Tuning an antibody against a YlmC/YmxH family sporulation protein

An aspartate on a surface loop marks the spot where the heavy and light chains of a designed antibody Fv converge on their target, a YlmC/YmxH family sporulation protein from Paenisporosarcina. Nearby strands offer hydrophobic side chains bordered by charged ones. All structures and binding effects here come from a structure prediction model, so they are plausible guesses rather than measurements.

The target sequence, possibly one domain of the protein: MKFTDIQQKEFIEASDGRMLGFVNDARISKENGTIESFFLAEPKKMLELFSGNRPTIVIRLSDIKVIGKDVVIVQSRGSEQG

The starting antibody: VH: QVQLQESGPGLVKPSETLSLTCTVSGGSIDDNIDLWGWIRQPPGKGLEWIGSILTEDLILYNPSLKSRVTISVDTSKNQFSLKMNSMTAADTAVYYCARITLDTERLERRHGDLYLDYWGQGTLVTVSS VL: QSALTQPPSVSGAPGQRVAISCTGSSANGELEYSVHWYQQLPRTAPKLLIYGNDERPSGVPDRFSGSQSGTSASLVITGLQPEDEADYFCQSIDRSLGAHVFGTGTKVTVL

Numbering runs sequentially along each chain and follows no antibody scheme. Antibody residues are labelled heavy or light, and all others belong to the target. Each candidate is built on the best design so far, the incumbent, and compared with it.

The first candidate is heavy L58->Q/G112->N. The leucine, in CDR-H2, rests against target A14 and K65, while the glycine, in CDR-H3, shares a backbone hydrogen bond with G17. Predicted binding trails far behind that of the starting design. The variant has no reliable pose, so lost hydrophobic contact and crowding near G17 are only possible explanations.

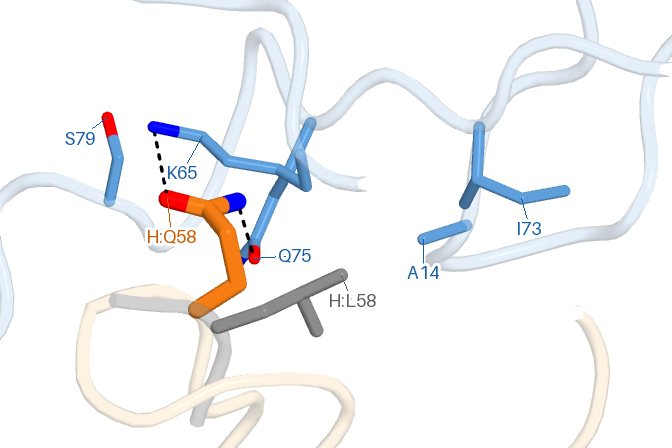
Heavy L58->Q is shown with the old side chain in gray, the new one in orange, and target A14, K65, I73 and Q75 in blue. Dashes in these pictures mark polar contacts in a single prediction; the text counts only contacts that most of the models share.

Next comes heavy R110->K/light Y33->A. The CDR-H3 arginine pairs its backbone with target M19 and forms a salt bridge to E42, although it lies near the like-charged R54. The CDR-L1 tyrosine leans on D16 and hydrogen bonds to it. The computed effect on binding is unfavorable. Lysine only grazes M19 and alanine makes no lasting contact, losses that apparently outweigh a new salt bridge between light R95 and target D16.

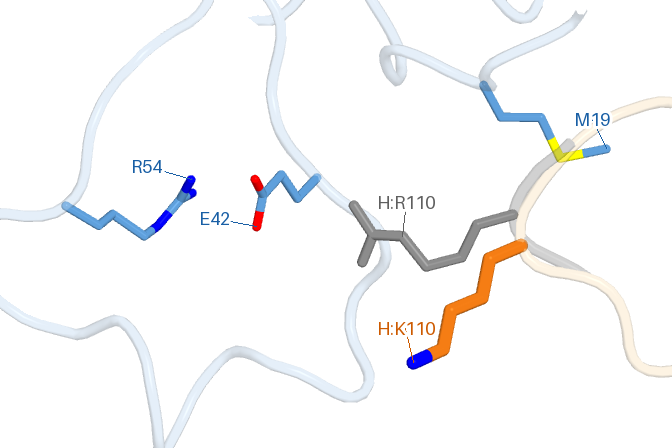
Heavy R110->K is shown with target M19, E42 and R54.

Heavy I29->D/I33->Y replaces two CDR-H1 isoleucines, the first without a stable target contact and the second touching V71 and I73. The pair is predicted to make the antibody a more potent binder, and it becomes the incumbent. The aspartate stays out of the interface. The tyrosine keeps the old contacts, extends over V66 and G68, and hydrogen bonds to the K69 backbone. A broad ring with a polar tip suits such a hydrophobic patch and probably explains the gain, though neither substitution is tested alone.

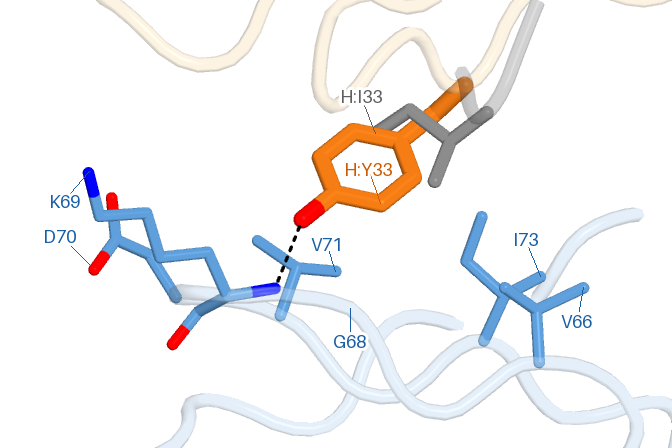
Heavy I33->Y is shown with target V66, G68, K69, V71 and I73.

Heavy L58->F puts a ring in place of the leucine, which now lies against target A14, K65 and Q75. Modelled binding falls far short of the incumbent's. No trustworthy pose emerges, but phenylalanine is also hydrophobic, so size or shape is the likely problem.

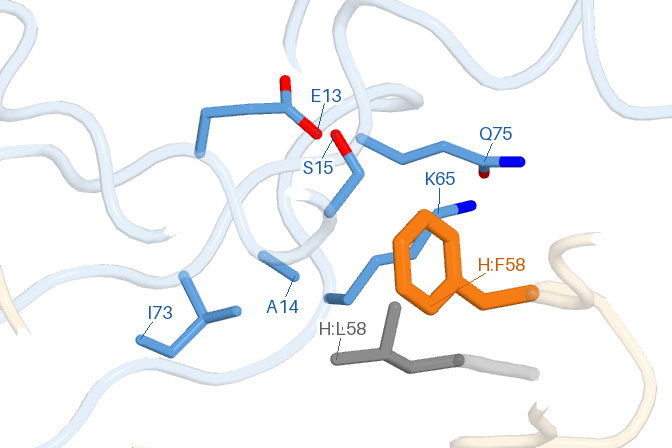
Heavy L58->F is shown with target E13, A14, S15, K65, I73 and Q75.

Heavy L58->F/L102->I combines that substitution with a change to a CDR-H3 leucine touching target I73. The predicted effect is strongly unfavorable, and the pose is again uncertain. Phenylalanine alone produces a large loss, so this says little about isoleucine except that it offers no rescue.

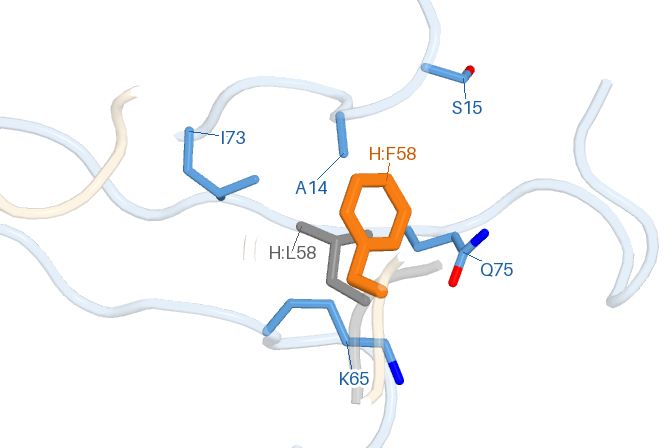
Heavy L58->F, from the paired candidate, is shown with target A14, S15, K65, I73 and Q75.

Heavy H111->F/light I93->Y alters a CDR-H3 histidine that skims target G17, R18 and M19, and a CDR-L3 isoleucine that sits against D16. The antibody is expected to bind far less potently than the incumbent. It cannot be placed with confidence; perhaps one or both larger side chains crowd the target loop.

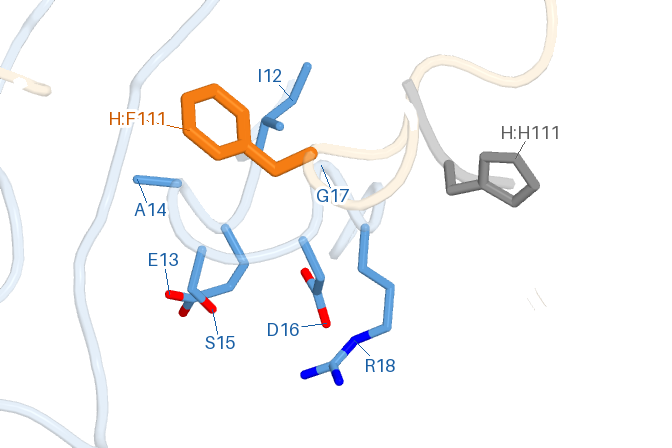
Heavy H111->F is overlaid on the incumbent's pose beside target I12 through R18.

Heavy D31->Y changes a CDR-H1 aspartate that has no persistent contact with the target. Computed binding resembles that of the incumbent, which stays in place. The tyrosine finds no partner either, suggesting that a ring adds little without a surface within reach.

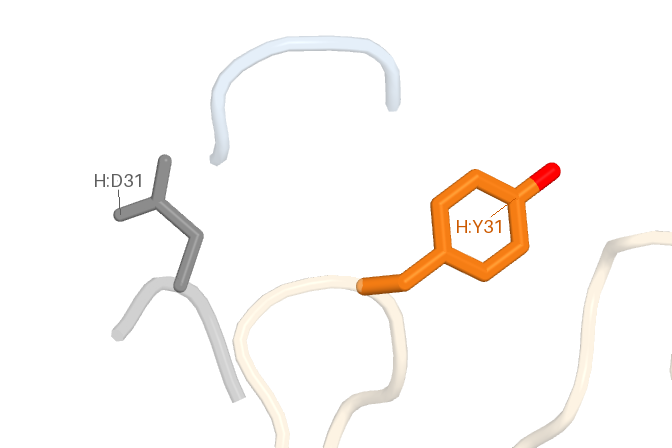
Heavy D31->Y is shown with the earlier antibody overlaid on the new pose and no target residue near enough to draw.

In heavy Y33->L/R110->Y, the outgoing tyrosine covers the patch around target V71, while the arginine bonds to the M19 backbone, rests on that residue and now forms a salt bridge to E10. The modelled effect is very unfavorable. Leucine reaches only V71 and I73, and the incoming tyrosine keeps just the backbone pairing with M19. Reduced coverage and the missing polar bonds may both contribute.

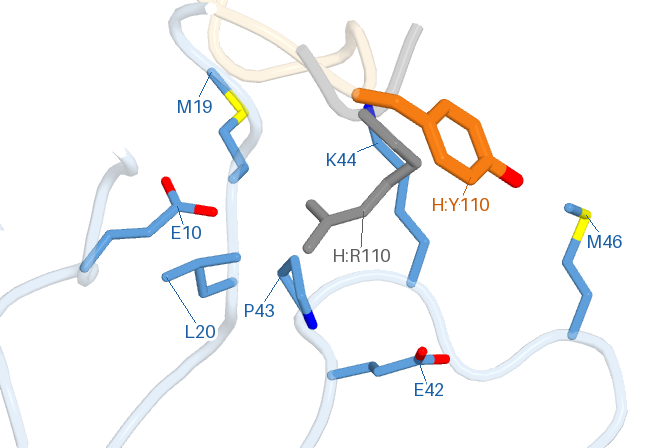
Heavy R110->Y is shown with target E10, M19, L20 and E42.

Heavy D31->E lengthens the unengaged CDR-H1 aspartate by one carbon. The prediction leaves the antibody about as potent as the incumbent, and the substitution is not kept. Glutamate brushes target K69, presumably too lightly for the opposite charges to matter.

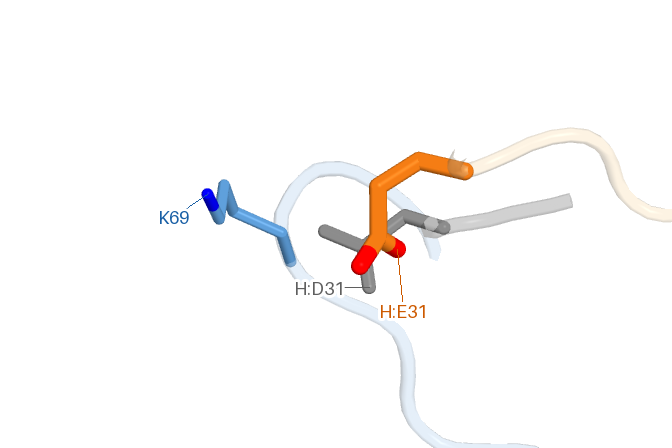
Heavy D31->E is shown with target K69.

Heavy T104->Y enlarges a CDR-H3 threonine that touches target I12 and M19. Predicted binding surpasses that of the incumbent, and the substitution is carried forward. Tyrosine keeps I12 and trades M19 for V71. This single change owns the gain, probably because its ring spans hydrophobic side chains on separate strands.

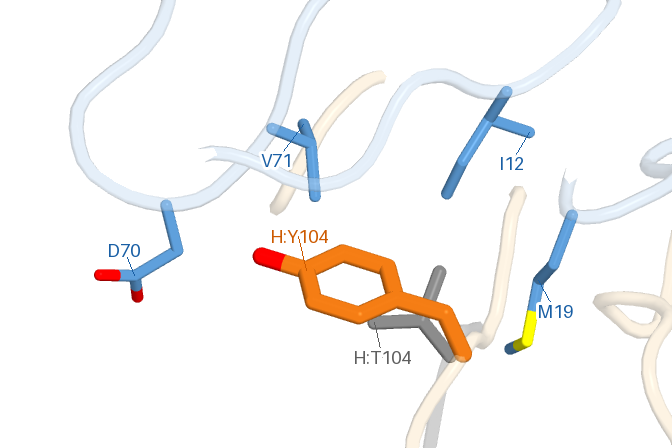
Heavy T104->Y is shown with target I12, M19, D70 and V71.

Heavy G112->A/light Y33->Q revisits the glycine bonded to target G17 and the tyrosine that engages D16. The computed effect is favorable, making this the new incumbent. Alanine preserves the backbone bond and nestles against I12 and G17, while glutamine hydrogen bonds to the D16 backbone. Heavy Y104 also gains packing and a hydrogen bond with D70. The added methyl may fill a small gap, but the credit cannot be divided between the substitutions.

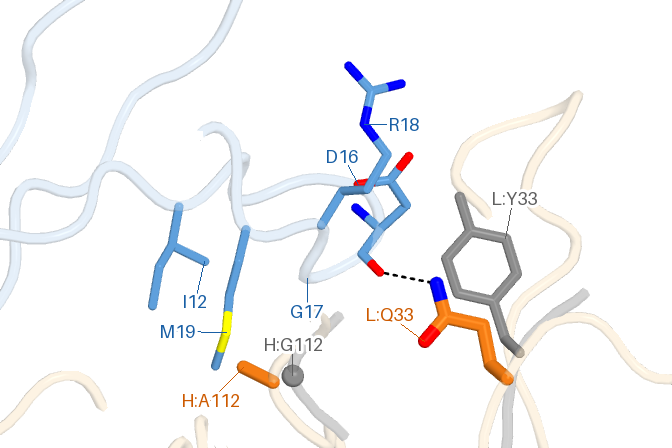
Heavy G112->A/light Y33->Q is shown with target I12, D16, G17, R18 and M19.

Heavy Y33->W/Y104->W exchanges both tyrosines around target V71, which hydrogen bond to the K69 backbone and to D70, respectively. The result is expected to be a less potent binder than the incumbent. The tryptophans retain most of the packing, but both hydrogen bonds disappear, heavy position 33 loses I73, and heavy L54 leaves V66. Tyrosine's hydroxyl and fit seem to count for more than extra ring area at one or both sites.

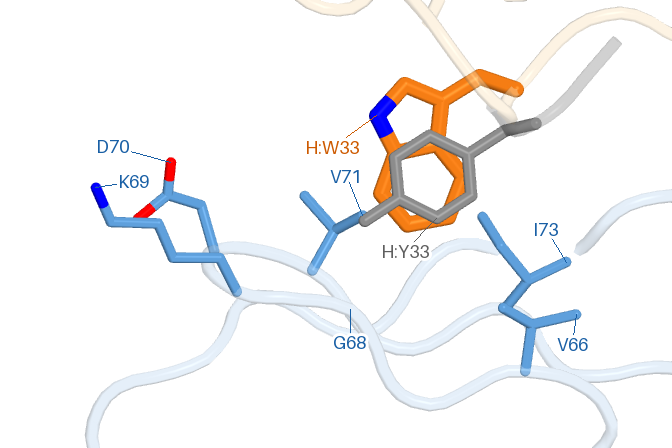
Heavy Y33->W is shown with target V66, G68, K69, V71 and I73.

Heavy R110->E/light R95->Y replaces two arginines. The heavy one now forms salt bridges to both target E10 and E42, and the light one, in CDR-L3, lies along R18. The predicted effect is unfavorable. Glutamate keeps the backbone pairing with M19 and finds a salt bridge to K45, tyrosine contacts D16 and R18, and heavy R109 gains a backbone hydrogen bond to K44. These additions apparently fail to offset the lost bridges and the departure of heavy L107 from M19.

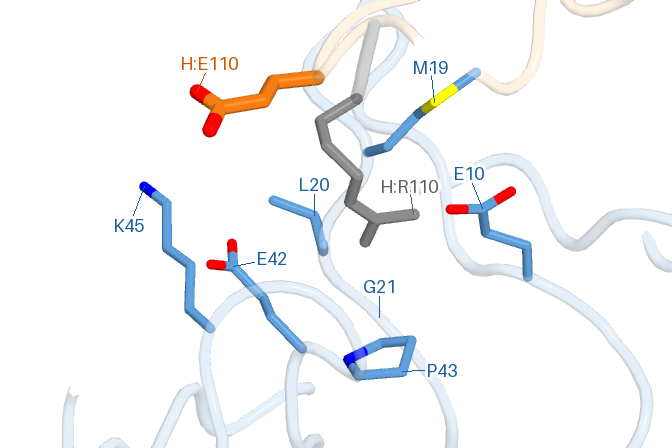
Heavy R110->E is shown with target E10, M19, E42 and K45.

Heavy L58->I moves the branch point of the side chain lying against target A14 and K65. Modelled binding drops far below the incumbent's. Isoleucine touches the same residues, yet heavy L54 loses V66, heavy L60 loses A14, and heavy Y104 loses its hydrogen bond to D70. Branching closer to the backbone may shift how the antibody sits, so even an isomer can have distant consequences.

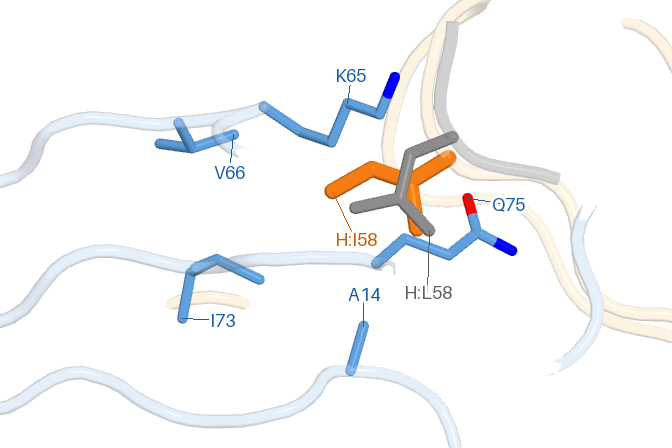
Heavy L58->I is shown with target A14, K65, V66, I73 and Q75.

Heavy Y104->R/L114->K brings positive charges into CDR-H3, where the tyrosine covers target I12, D70 and V71 and the leucine touches D16. The antibody is predicted to be far less potent. There is no dependable pose to interpret, but the nearby aspartates seemingly cannot repay the cost of putting charges where uncharged side chains pack.

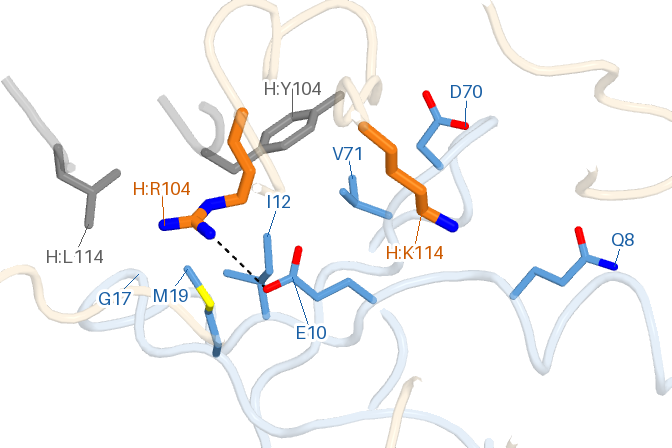
Heavy Y104->R/L114->K is shown with target E10, I12, G17, M19, D70 and V71.

Heavy L102->G/L107->I changes CDR-H3 leucines that currently rest on target I12 and M19, respectively. Computed binding lags far behind the incumbent's. Glycine holds no contact, and isoleucine moves to M46. Light R95 gains a backbone hydrogen bond to R77, but heavy I59 and heavy Y104 lose their hydrogen bonds and heavy L60 leaves A14. Removing a side chain may open a cavity that unsettles the interface, though the isoleucine could share the blame.

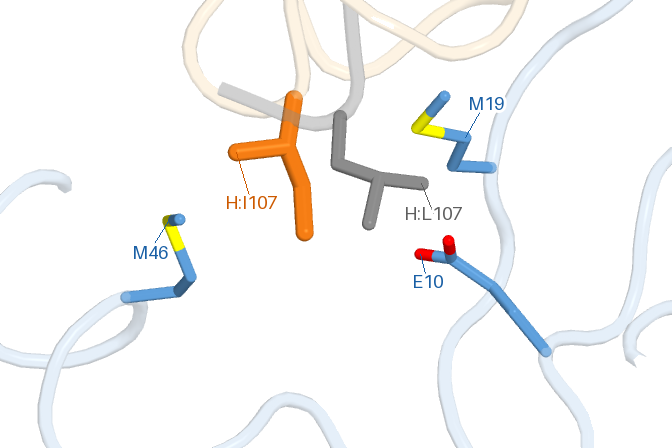
Heavy L107->I is shown with target E10, M19 and M46.

Heavy I59->P/L114->T alters a CDR-H2 isoleucine with a backbone hydrogen bond to target Q75, along with the leucine beside D16. The expected effect is sharply unfavorable. Proline, which has no amide hydrogen and restricts the backbone, merely grazes Q75, and the shorter threonine loses D16. Heavy L54 picks up I73 while heavy L60 loses S15. Either substitution could account for the decline.

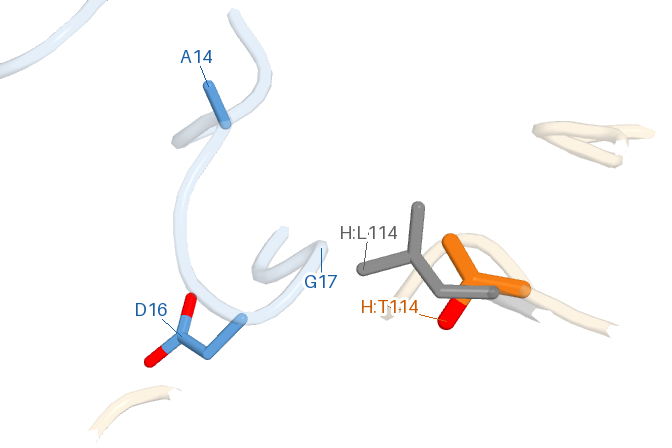
Heavy L114->T is shown with target A14, D16 and G17.

Heavy I59->Q gives a polar side chain to the same residue bonded to target Q75. The variant is predicted to be about as potent as the incumbent and is not adopted. The bond survives, which suggests that this position contributes mainly through its backbone.

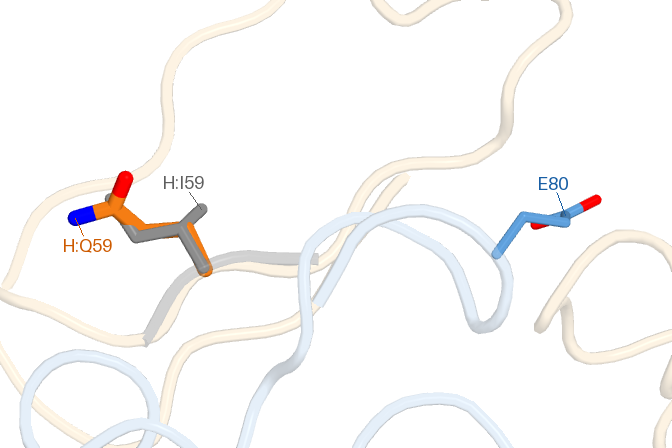
Heavy I59->Q is shown with target E80.

The best design overall carries heavy I29->D/I33->Y/T104->Y/G112->A and light Y33->Q. It is predicted to bind far better than the starting antibody, and its interface is modelled with confidence.

Its sequence: VH: QVQLQESGPGLVKPSETLSLTCTVSGGSDDDNYDLWGWIRQPPGKGLEWIGSILTEDLILYNPSLKSRVTISVDTSKNQFSLKMNSMTAADTAVYYCARITLDYERLERRHADLYLDYWGQGTLVTVSS VL: QSALTQPPSVSGAPGQRVAISCTGSSANGELEQSVHWYQQLPRTAPKLLIYGNDERPSGVPDRFSGSQSGTSASLVITGLQPEDEADYFCQSIDRSLGAHVFGTGTKVTVL

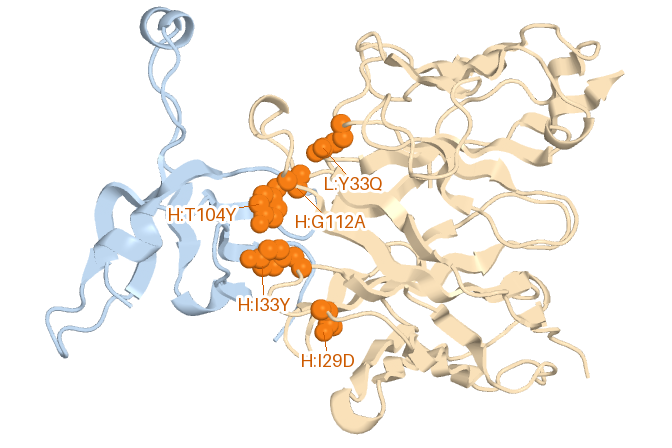
The final complex is shown with the target in pale blue, the antibody in pale orange, and side chains that differ from the start as orange spheres.

Against this target, the predictions favor tyrosines at heavy positions 33 and 104, which together cover the hydrophobic surface of I12, V66, V71 and I73 and hydrogen bond to K69 and D70 at its edge. They favor arginine at heavy 110, facing E10 and E42, and specifically leucine at heavy 58, against A14 and K65. Leucines at heavy 54, 60, 102, 107 and 114 supply the surrounding packing. Around the D16 loop, the preferred combination is a small alanine at heavy 112 and a polar glutamine at light 33, with light I93 and light R95 retained.

The predictions argue against reshaping heavy L58 and, on the less direct evidence of paired substitutions, against enlarging the tyrosines, placing charges at packing positions, or disturbing the backbone hydrogen bonds to target G17, M19 and Q75. Side chains at the fringe, such as heavy 31, appear to offer little either way.